Redesigning a nanobody against a Streptomyces carrier protein

The target is a carrier domain-containing protein from Streptomyces.

Target sequence: MTDHHTAPPEPTAPGRVRAVVTEEWSGALGLPRSPQLRGDEDFFEIGGNSMQAIVMLDRIGARLAVEPSVEALYLDGTLDALVEHCEDVVREEHRAGHVTGGRDTGPR

Starting nanobody (the binder), numbered sequentially along the chain: QLQLVESGGGLVQAGGSMRLSCAASGSISLRLMGWHRQAPGKQRELVAAILGGVGAADDSVKGRFTISRDNTKNTVYLQMNSLKVEDTAVYYCARWDGRGGDYHYWGQGTQVTVSS

Predicted complex (target, then binder):
Amino acid sequence: MTDHHTAPPEPTAPGRVRAVVTEEWSGALGLPRSPQLRGDEDFFEIGGNSMQAIVMLDRIGARLAVEPSVEALYLDGTLDALVEHCEDVVREEHRAGHVTGGRDTGPR
Amino acid sequence: QLQLVESGGGLVQAGGSMRLSCAASGSISLRLMGWHRQAPGKQRELVAAILGGVGAADDSVKGRFTISRDNTKNTVYLQMNSLKVEDTAVYYCARWDGRGGDYHYWGQGTQVTVSS
């Protein structure tokens, strides 16, 4: 089955969010695919720079159809924190689409 | 089609400052925007990028160049301070298309010439 990333991921599939974030994280840092990453590693402390971070977040956002906060990454730059943040943003985007009733438009 | 038009380039003495502007024909909100440059005989290189309200500059110009944006004017800026002769290049504004990775919308470029 070929996955089509134009649809937003389901809120109950946190494994997909983690997989996307981990892949882009590794790509931004030039690490091998499926690396043995520790969740407590900080992007900037292991060699990431601000430009890599911005490009990474743009790619994550495009794949997950959301807008992760760049400021959140600067506040806590660990992989686990980024995954949790992206899970929260995906969940909130899905909730906003369902809770607003007859207008199925995303928030601002 | 999104169009990007750079302005603000010209001749400046080394040590001087210059601000480039990039006017977009459509919304640039929430998009990765960047400035690239191409010096004679060199490949085009990304010098600064901005996503949302957070900008970053390449290490080669860090501390001297600052990218910013005004979404109400659909405009991206590059403030260049402490200019060096090595900064002489054509500067291009770009919008990154996150779908599929590598596609950019480019402007026509604006020449910056730094004299010693």

All structures here are computed, and the effect of each edit is inferred from how a prediction model rates the interface, not from measurement.

The first mutant is Ser29Gly, in the binder's first complementarity-determining loop (CDR1), where the serine makes no consistent contact with the target. Predicted affinity is essentially unchanged, and the starting design remains the parent sequence, on which edits are made. Glycine makes no steady contact either, so the lost hydroxyl probably contributes little.

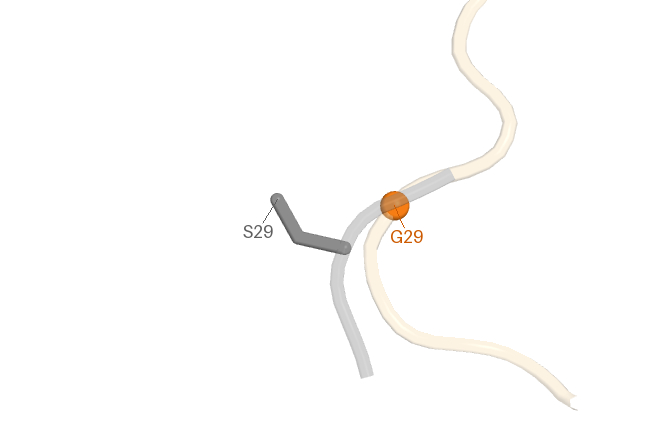
Ser29Gly, with the old side chain gray and the new residue orange; target residues, blue in other close-ups, are too distant to appear. Here and below, any dashes link polar atoms that lie close in one sampled model; the discussion ignores those that don't recur across predictions.

In Leu30Lys+Leu51Tyr+Ala56Gln+Gly98Val, all three binding loops change. Leu30 lies against target Glu67, Leu51 against target Ile54, Leu57, Asp58 and Val70, and Ala56 against target Ser50 and Met51; Gly98 grazes target Asp58 and Ala62. The mutant is far inferior by the score and is dropped. It cannot be placed reliably on the target. Crowding at positions 51 and 56 is plausible, but no single edit can be blamed.

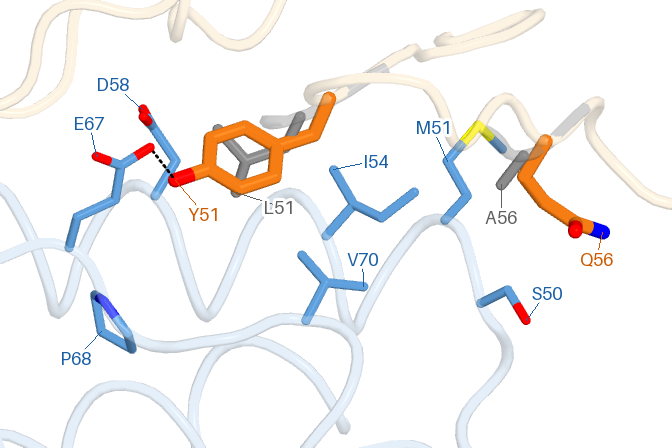
Leu51Tyr and Ala56Gln, with target residues including Ser50, Met51, Ile54, Asp58 and Val70.

Leu32Phe replaces a CDR1 leucine that rests on Val55 and Asp58 of a target helix. Predicted affinity decreases, so leucine stays. The model finds no dependable arrangement for the complex, which suggests that a rigid aromatic ring fits this spot less well than the smaller, branched side chain.

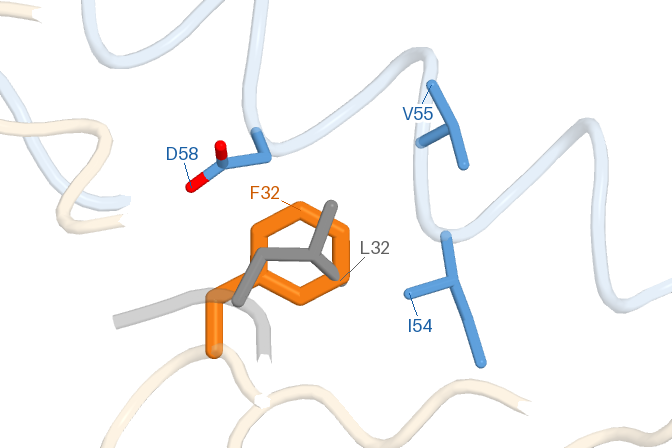
Leu32Phe beside target Ile54, Val55 and Asp58.

Trp96Ala removes a large CDR3 side chain that only brushes target Asp58. The edit is predicted to stabilize the complex and enters the parent sequence. Alanine brushes the same residue, so the contacts do not explain the gain. Removing the indole ring may let the loop settle more easily.

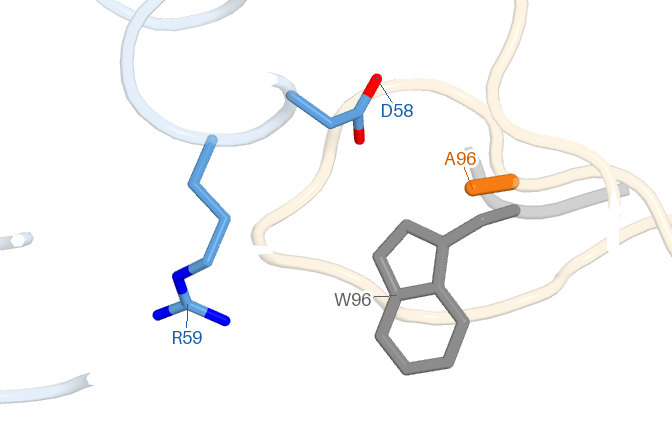
Trp96Ala near target Asp58 and Arg59.

The next mutant is Leu32Tyr+Val54Leu+Gly55Val+Asp97Val. Binder Leu32 meets target Val55 and Asp58, while Val54 in CDR2 sits against target Val70, Glu71 and Tyr74. Gly55 skims target Ile54, and Asp97 has no regular partner. The predicted effect is strongly negative, and the edits are discarded. No reliable binding mode emerges. Tyrosine may repeat the difficulty of phenylalanine at position 32, though the added bulk in CDR2 could also matter.

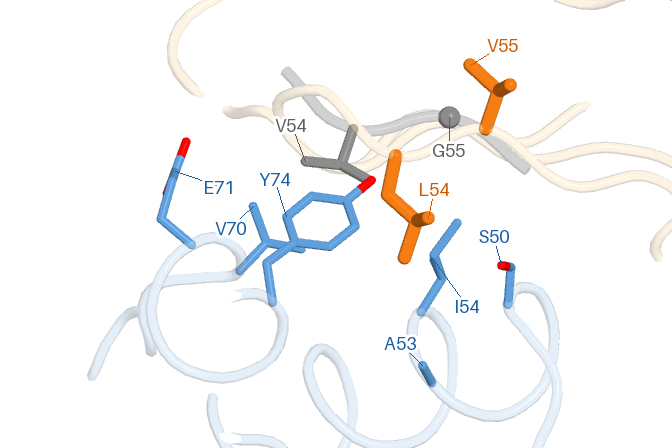
Val54Leu and Gly55Val, with target residues including Ile54, Val70, Glu71 and Tyr74.

Arg31Asn+Ala57Met+Asp97Phe+Gly100Trp alters the binder's periphery. Arg31 and Asp97 have no steady contacts, Ala57 grazes target Met51, and Gly100 makes a backbone hydrogen bond to target Arg59. The combination is expected to hurt and is not kept. Trp100 lacks that bond, the other new residues add no contacts, and binder Val54 gains packing against target Ile54. The missing bond may contribute, but its effect is not isolated.

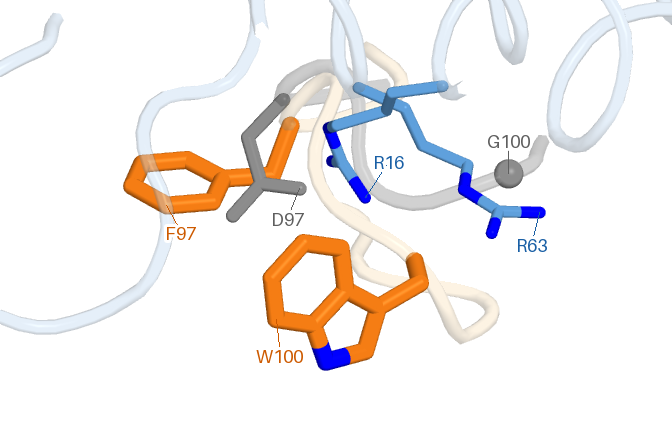
Gly100Trp and Asp97Phe with target Arg16 and Arg63, the old binder superimposed on the new pose.

Leu30Asn puts a polar amide in place of the leucine lying against target Glu67. The predicted effect is neutral, and the parent sequence keeps leucine. Asparagine lies against the same glutamate, so this contact apparently does not require a hydrophobic side chain.

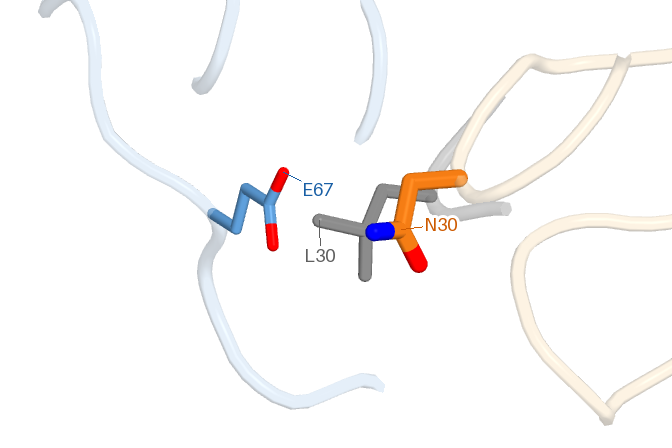
Leu30Asn beside target Glu67.

Ala49Trp changes a CDR2 alanine in glancing contact with target Met51 and Ile54. Predicted affinity decreases sharply, and alanine is retained. The mutant has no trustworthy placement. A residue that makes little contact need not have room around it, and tryptophan probably exceeds the space available here.

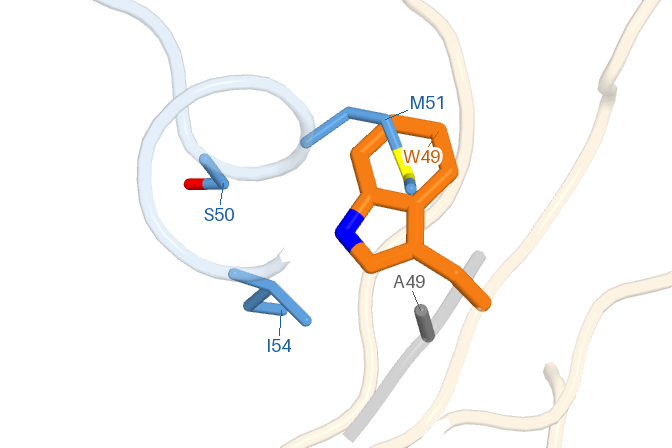
Ala49Trp near target Ser50, Met51 and Ile54.

Leu51Ile+Ala57Glu+Asp97Glu+Gly98Glu combines a change of branching with three glutamates. Leu51 nestles among target Ile54, Leu57, Asp58 and Val70. Ala57 brushes target Met51, Gly98 brushes target Asp58 and Ala62, and Asp97 has no lasting contact. This mutant is inferior by the score and is set aside. Ile51 keeps target Ile54 and Asp58 but loses Leu57 and Val70, and binder Leu30 no longer packs against target Glu67. Poorer packing could be responsible, as could extra negative charge near target Asp58.

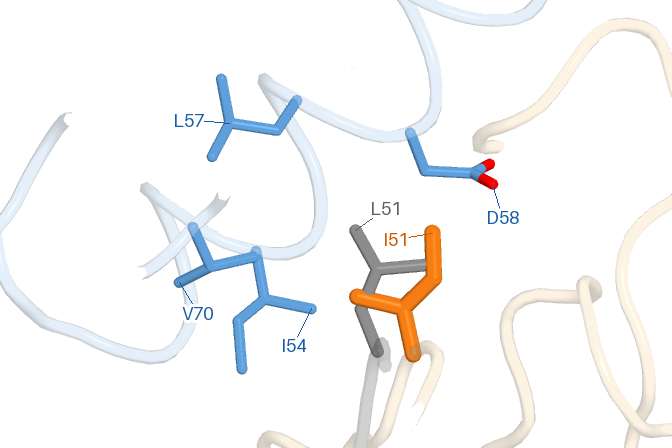
Leu51Ile among target Ile54, Leu57, Asp58 and Val70.

Tyr103Phe takes the hydroxyl off a CDR3 residue with no consistent target contact. Predicted affinity increases, and the edit joins Trp96Ala in the parent sequence. Phenylalanine also stays clear of the target, so the contacts offer no explanation. An indirect effect on loop shape is possible.

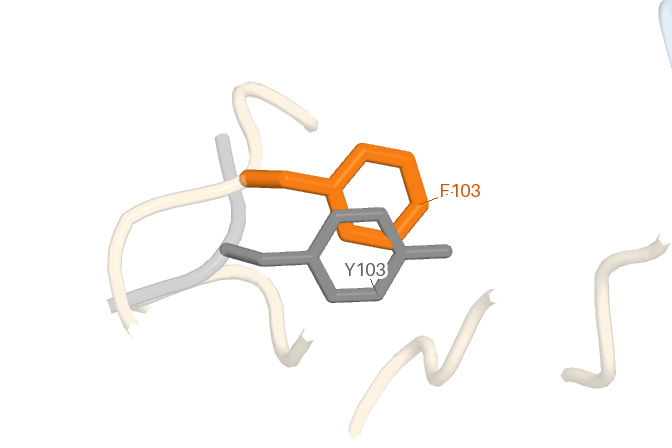
Tyr103Phe, with no target residue near enough to be drawn.

Leu30Ile+Leu32Tyr+Leu51Asp+Ala57Lys spans CDR1 and CDR2. In the current parent sequence, Leu32 rests on target Asp58 and Leu51 on target Ile54, Asp58 and Val70, while Leu30 and Ala57 just reach target Glu67 and Met51, respectively. The set is predicted to destabilize the complex greatly and is rejected. Its binding geometry is unresolved. Asp51 would bring a negative charge to a largely hydrophobic patch beside target Asp58, a likely penalty, and the aromatic residue at 32 is again suspect.

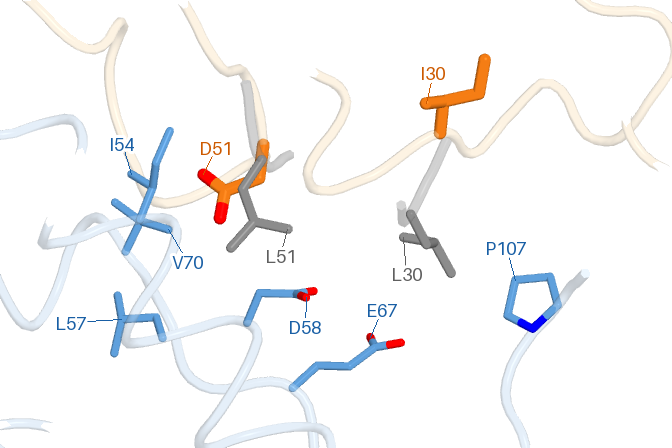
Leu30Ile and Leu51Asp superimposed on the earlier design's pose, with target residues including Ile54, Asp58, Glu67 and Val70.

Leu30Asn is now made in the background containing Phe103, where the leucine only grazes target Glu67. Mutant and parent sequence are about level by the score, so the edit is not adopted. Asparagine both packs against the glutamate and hydrogen bonds to it. Such a bond may bring little net gain because both groups must give up bonds to water.

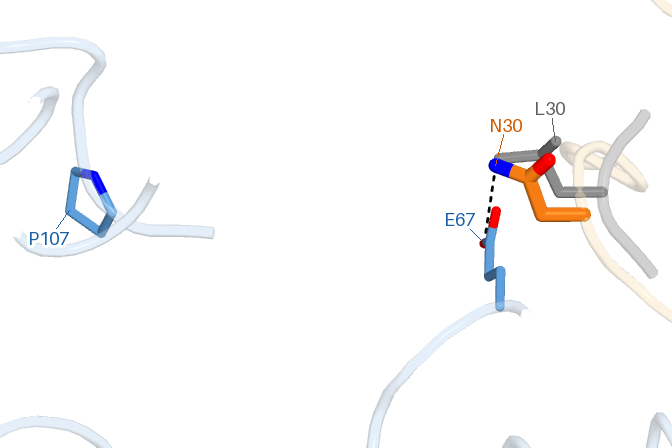
Leu30Asn with target Glu67 and Pro107.

Ala49Tyr replaces the alanine that lightly touches target Met51 and Ile54. It is expected to hurt badly and is not carried forward. As with tryptophan, the model cannot settle on a complex. Two large rings giving the same result in isolation strengthen the inference that position 49 has little room.

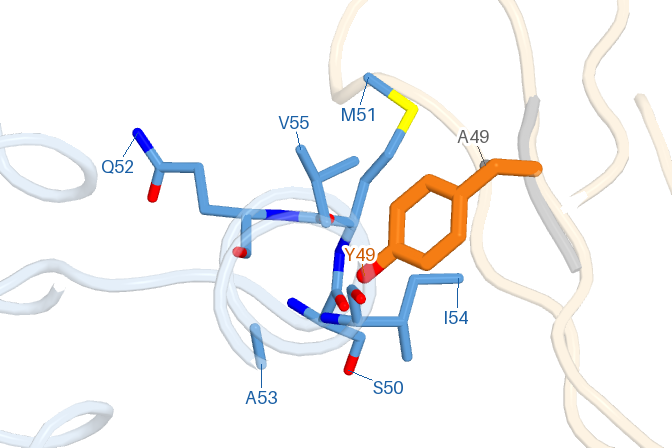
Ala49Tyr superimposed on the earlier design's pose, beside target Ser50 through Val55.

Ala56Asn changes a CDR2 residue whose methyl group sits against target Ser50 and Met51. There is a large decrease in predicted affinity, so alanine stays. No dependable contacts can be assigned. Asparagine is both larger and more polar, and either property could disturb a close fit against the helix.

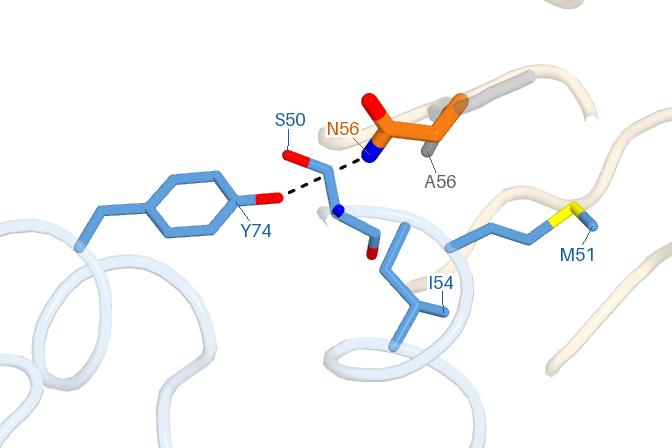
Ala56Asn near target Ser50, Met51, Ile54 and Tyr74.

In Ala49His+Leu51Val+Val54Ile+Gly98Phe, two of the replaced residues make only light contact: Ala49 with target Met51 and Ile54, and Gly98 with target Ala62. Leu51 lies against target Ile54, Asp58 and Val70, and Val54 against target Val70 and Tyr74. By the score the mutant is far inferior, and the parent sequence stands. Its position on the target is uncertain. Histidine may crowd position 49 as the other rings seem to, although any of the accompanying edits could contribute.

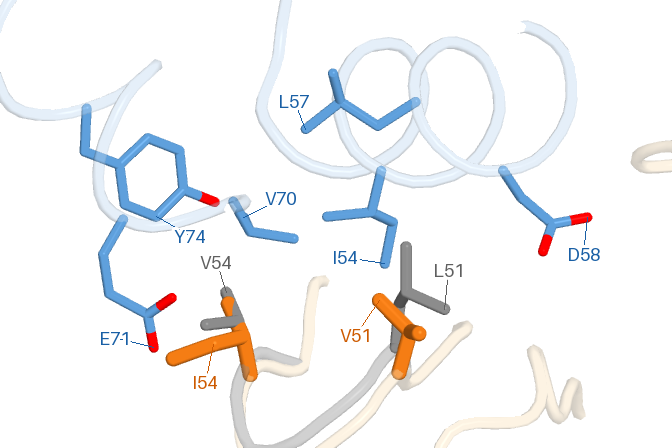
Leu51Val and Val54Ile superimposed on the earlier design's pose, with target residues including Ile54, Asp58, Val70 and Tyr74.

Leu30Asn+Ala57Tyr+Gly101His makes one edit in each loop. Leu30 skims target Glu67, Ala57 skims target Met51, and Gly101 forms a backbone hydrogen bond to target Asp58. The predicted effect is positive, and this mutant becomes the parent sequence. Asn30 again packs against and hydrogen bonds to target Glu67, Tyr57 brushes target Ser50 and Met51, and His101 trades the backbone bond for light contact with target Arg59. Binder Ala56 gains packing against target Ile54, while the binder's own Asp58 loses its packing against target Met51. Since Leu30Asn alone is neutral in this background, the gain seems to need at least one of the other edits, perhaps through a shift in CDR2.

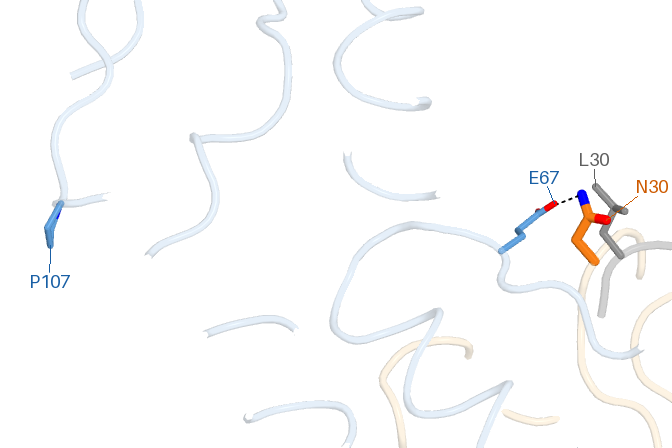
Leu30Asn in the combined mutant, with target Glu67 and Pro107.

Ser29Gly+Arg99Leu+Gly100Tyr+His101Gly mostly alters CDR3 and restores glycine at 101. Ser29 has no steady partner, Arg99 grazes target Ala62, Gly100 makes a backbone hydrogen bond to target Arg59, and His101 just reaches that arginine. The mutant is superior by the score, and all four edits pass into the parent sequence. Gly29 remains out of contact, and the new CDR3 residues touch the target only lightly, among Asp58, Arg59, Ala62 and Arg63. Two unedited binder residues, however, gain bonds to target Asp58: a salt bridge from Arg31 and a backbone hydrogen bond from Leu32. The edits together may seat CDR1 better, outweighing the bond lost at position 100.

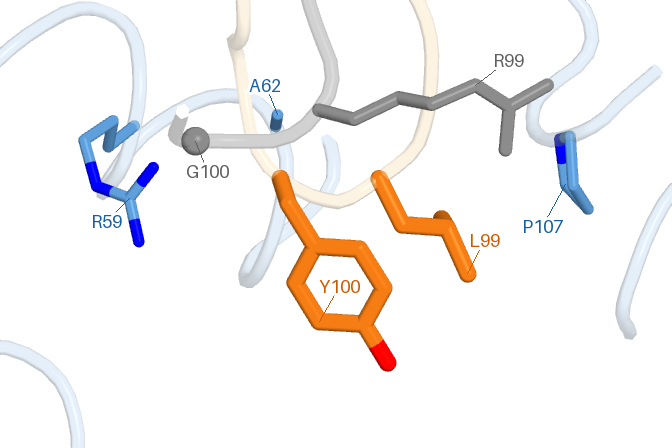
Gly100Tyr and Arg99Leu near target Arg59, Ala62 and Pro107.

Leu32Tyr replaces a leucine that now lies against target Ile54, Val55 and Asp58 and has a backbone hydrogen bond to that aspartate. The edit is predicted to destabilize the complex severely, and leucine is kept. The model yields no credible placement. Previously seen only in combinations, tyrosine here carries a large penalty on its own, supporting the inference from phenylalanine that this site accommodates rings poorly.

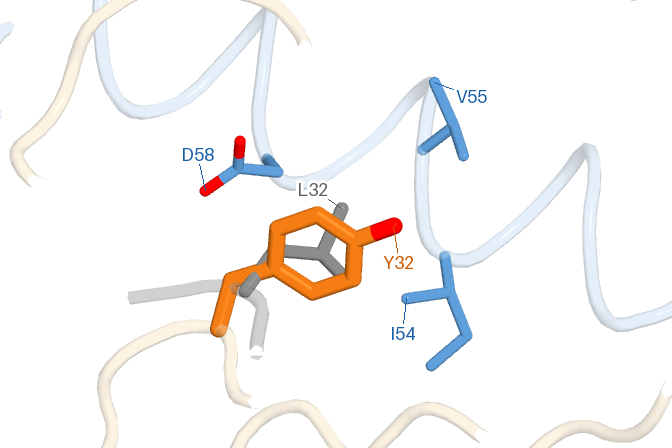
Leu32Tyr beside target Ile54, Val55 and Asp58.

The best design overall is Ser29Gly+Leu30Asn+Ala57Tyr+Trp96Ala+Arg99Leu+Gly100Tyr+Tyr103Phe. It is far superior to the starting nanobody by the score, and its interface is predicted with confidence.

Final sequence: QLQLVESGGGLVQAGGSMRLSCAASGSIGNRLMGWHRQAPGKQRELVAAILGGVGAYDDSVKGRFTISRDNTKNTVYLQMNSLKVEDTAVYYCARADGLYGDFHYWGQGTQVTVSS

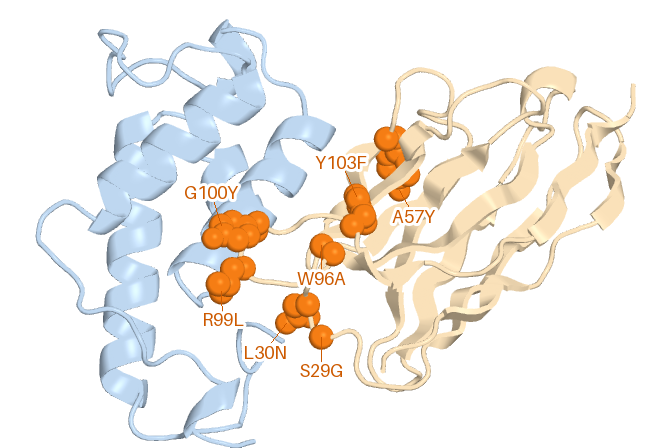
The whole final complex, with the target pale blue, the binder pale orange and the side chains that differ from the start as orange spheres.

Against this target, the predictions favor a binder that covers the helices with modestly sized aliphatic side chains. Binder Leu32 lies on target Ile54, Val55 and Asp58, and Leu51 on target Ile54, Leu57, Asp58 and Val70. Binder Ala56 fits closely against target Ser50, Met51 and Ile54, and position 49 fares best as alanine. Binder Val54, on target Val70 and Tyr74, and framework Leu46, on target Met51, complete the patch, though the former is edited only in combinations and the latter never.

Around this patch, the favored design supplies polar partners for the target's charges. Binder Arg31 pairs with target Asp58, binder Asp102 forms a salt bridge with target Arg59, and binder Asn30 hydrogen bonds to target Glu67, although leucine does about as well in direct comparisons. In CDR3, alanine at 96 and phenylalanine at 103 each increase predicted affinity despite little or no contact.

The predictions argue most clearly against aromatic rings at binder positions 32 and 49 and asparagine at 56. They also disfavor every mutant that replaces Leu51, though that evidence comes entirely from combined edits. They favor leaving the aliphatic patch intact and varying the loop residues around it.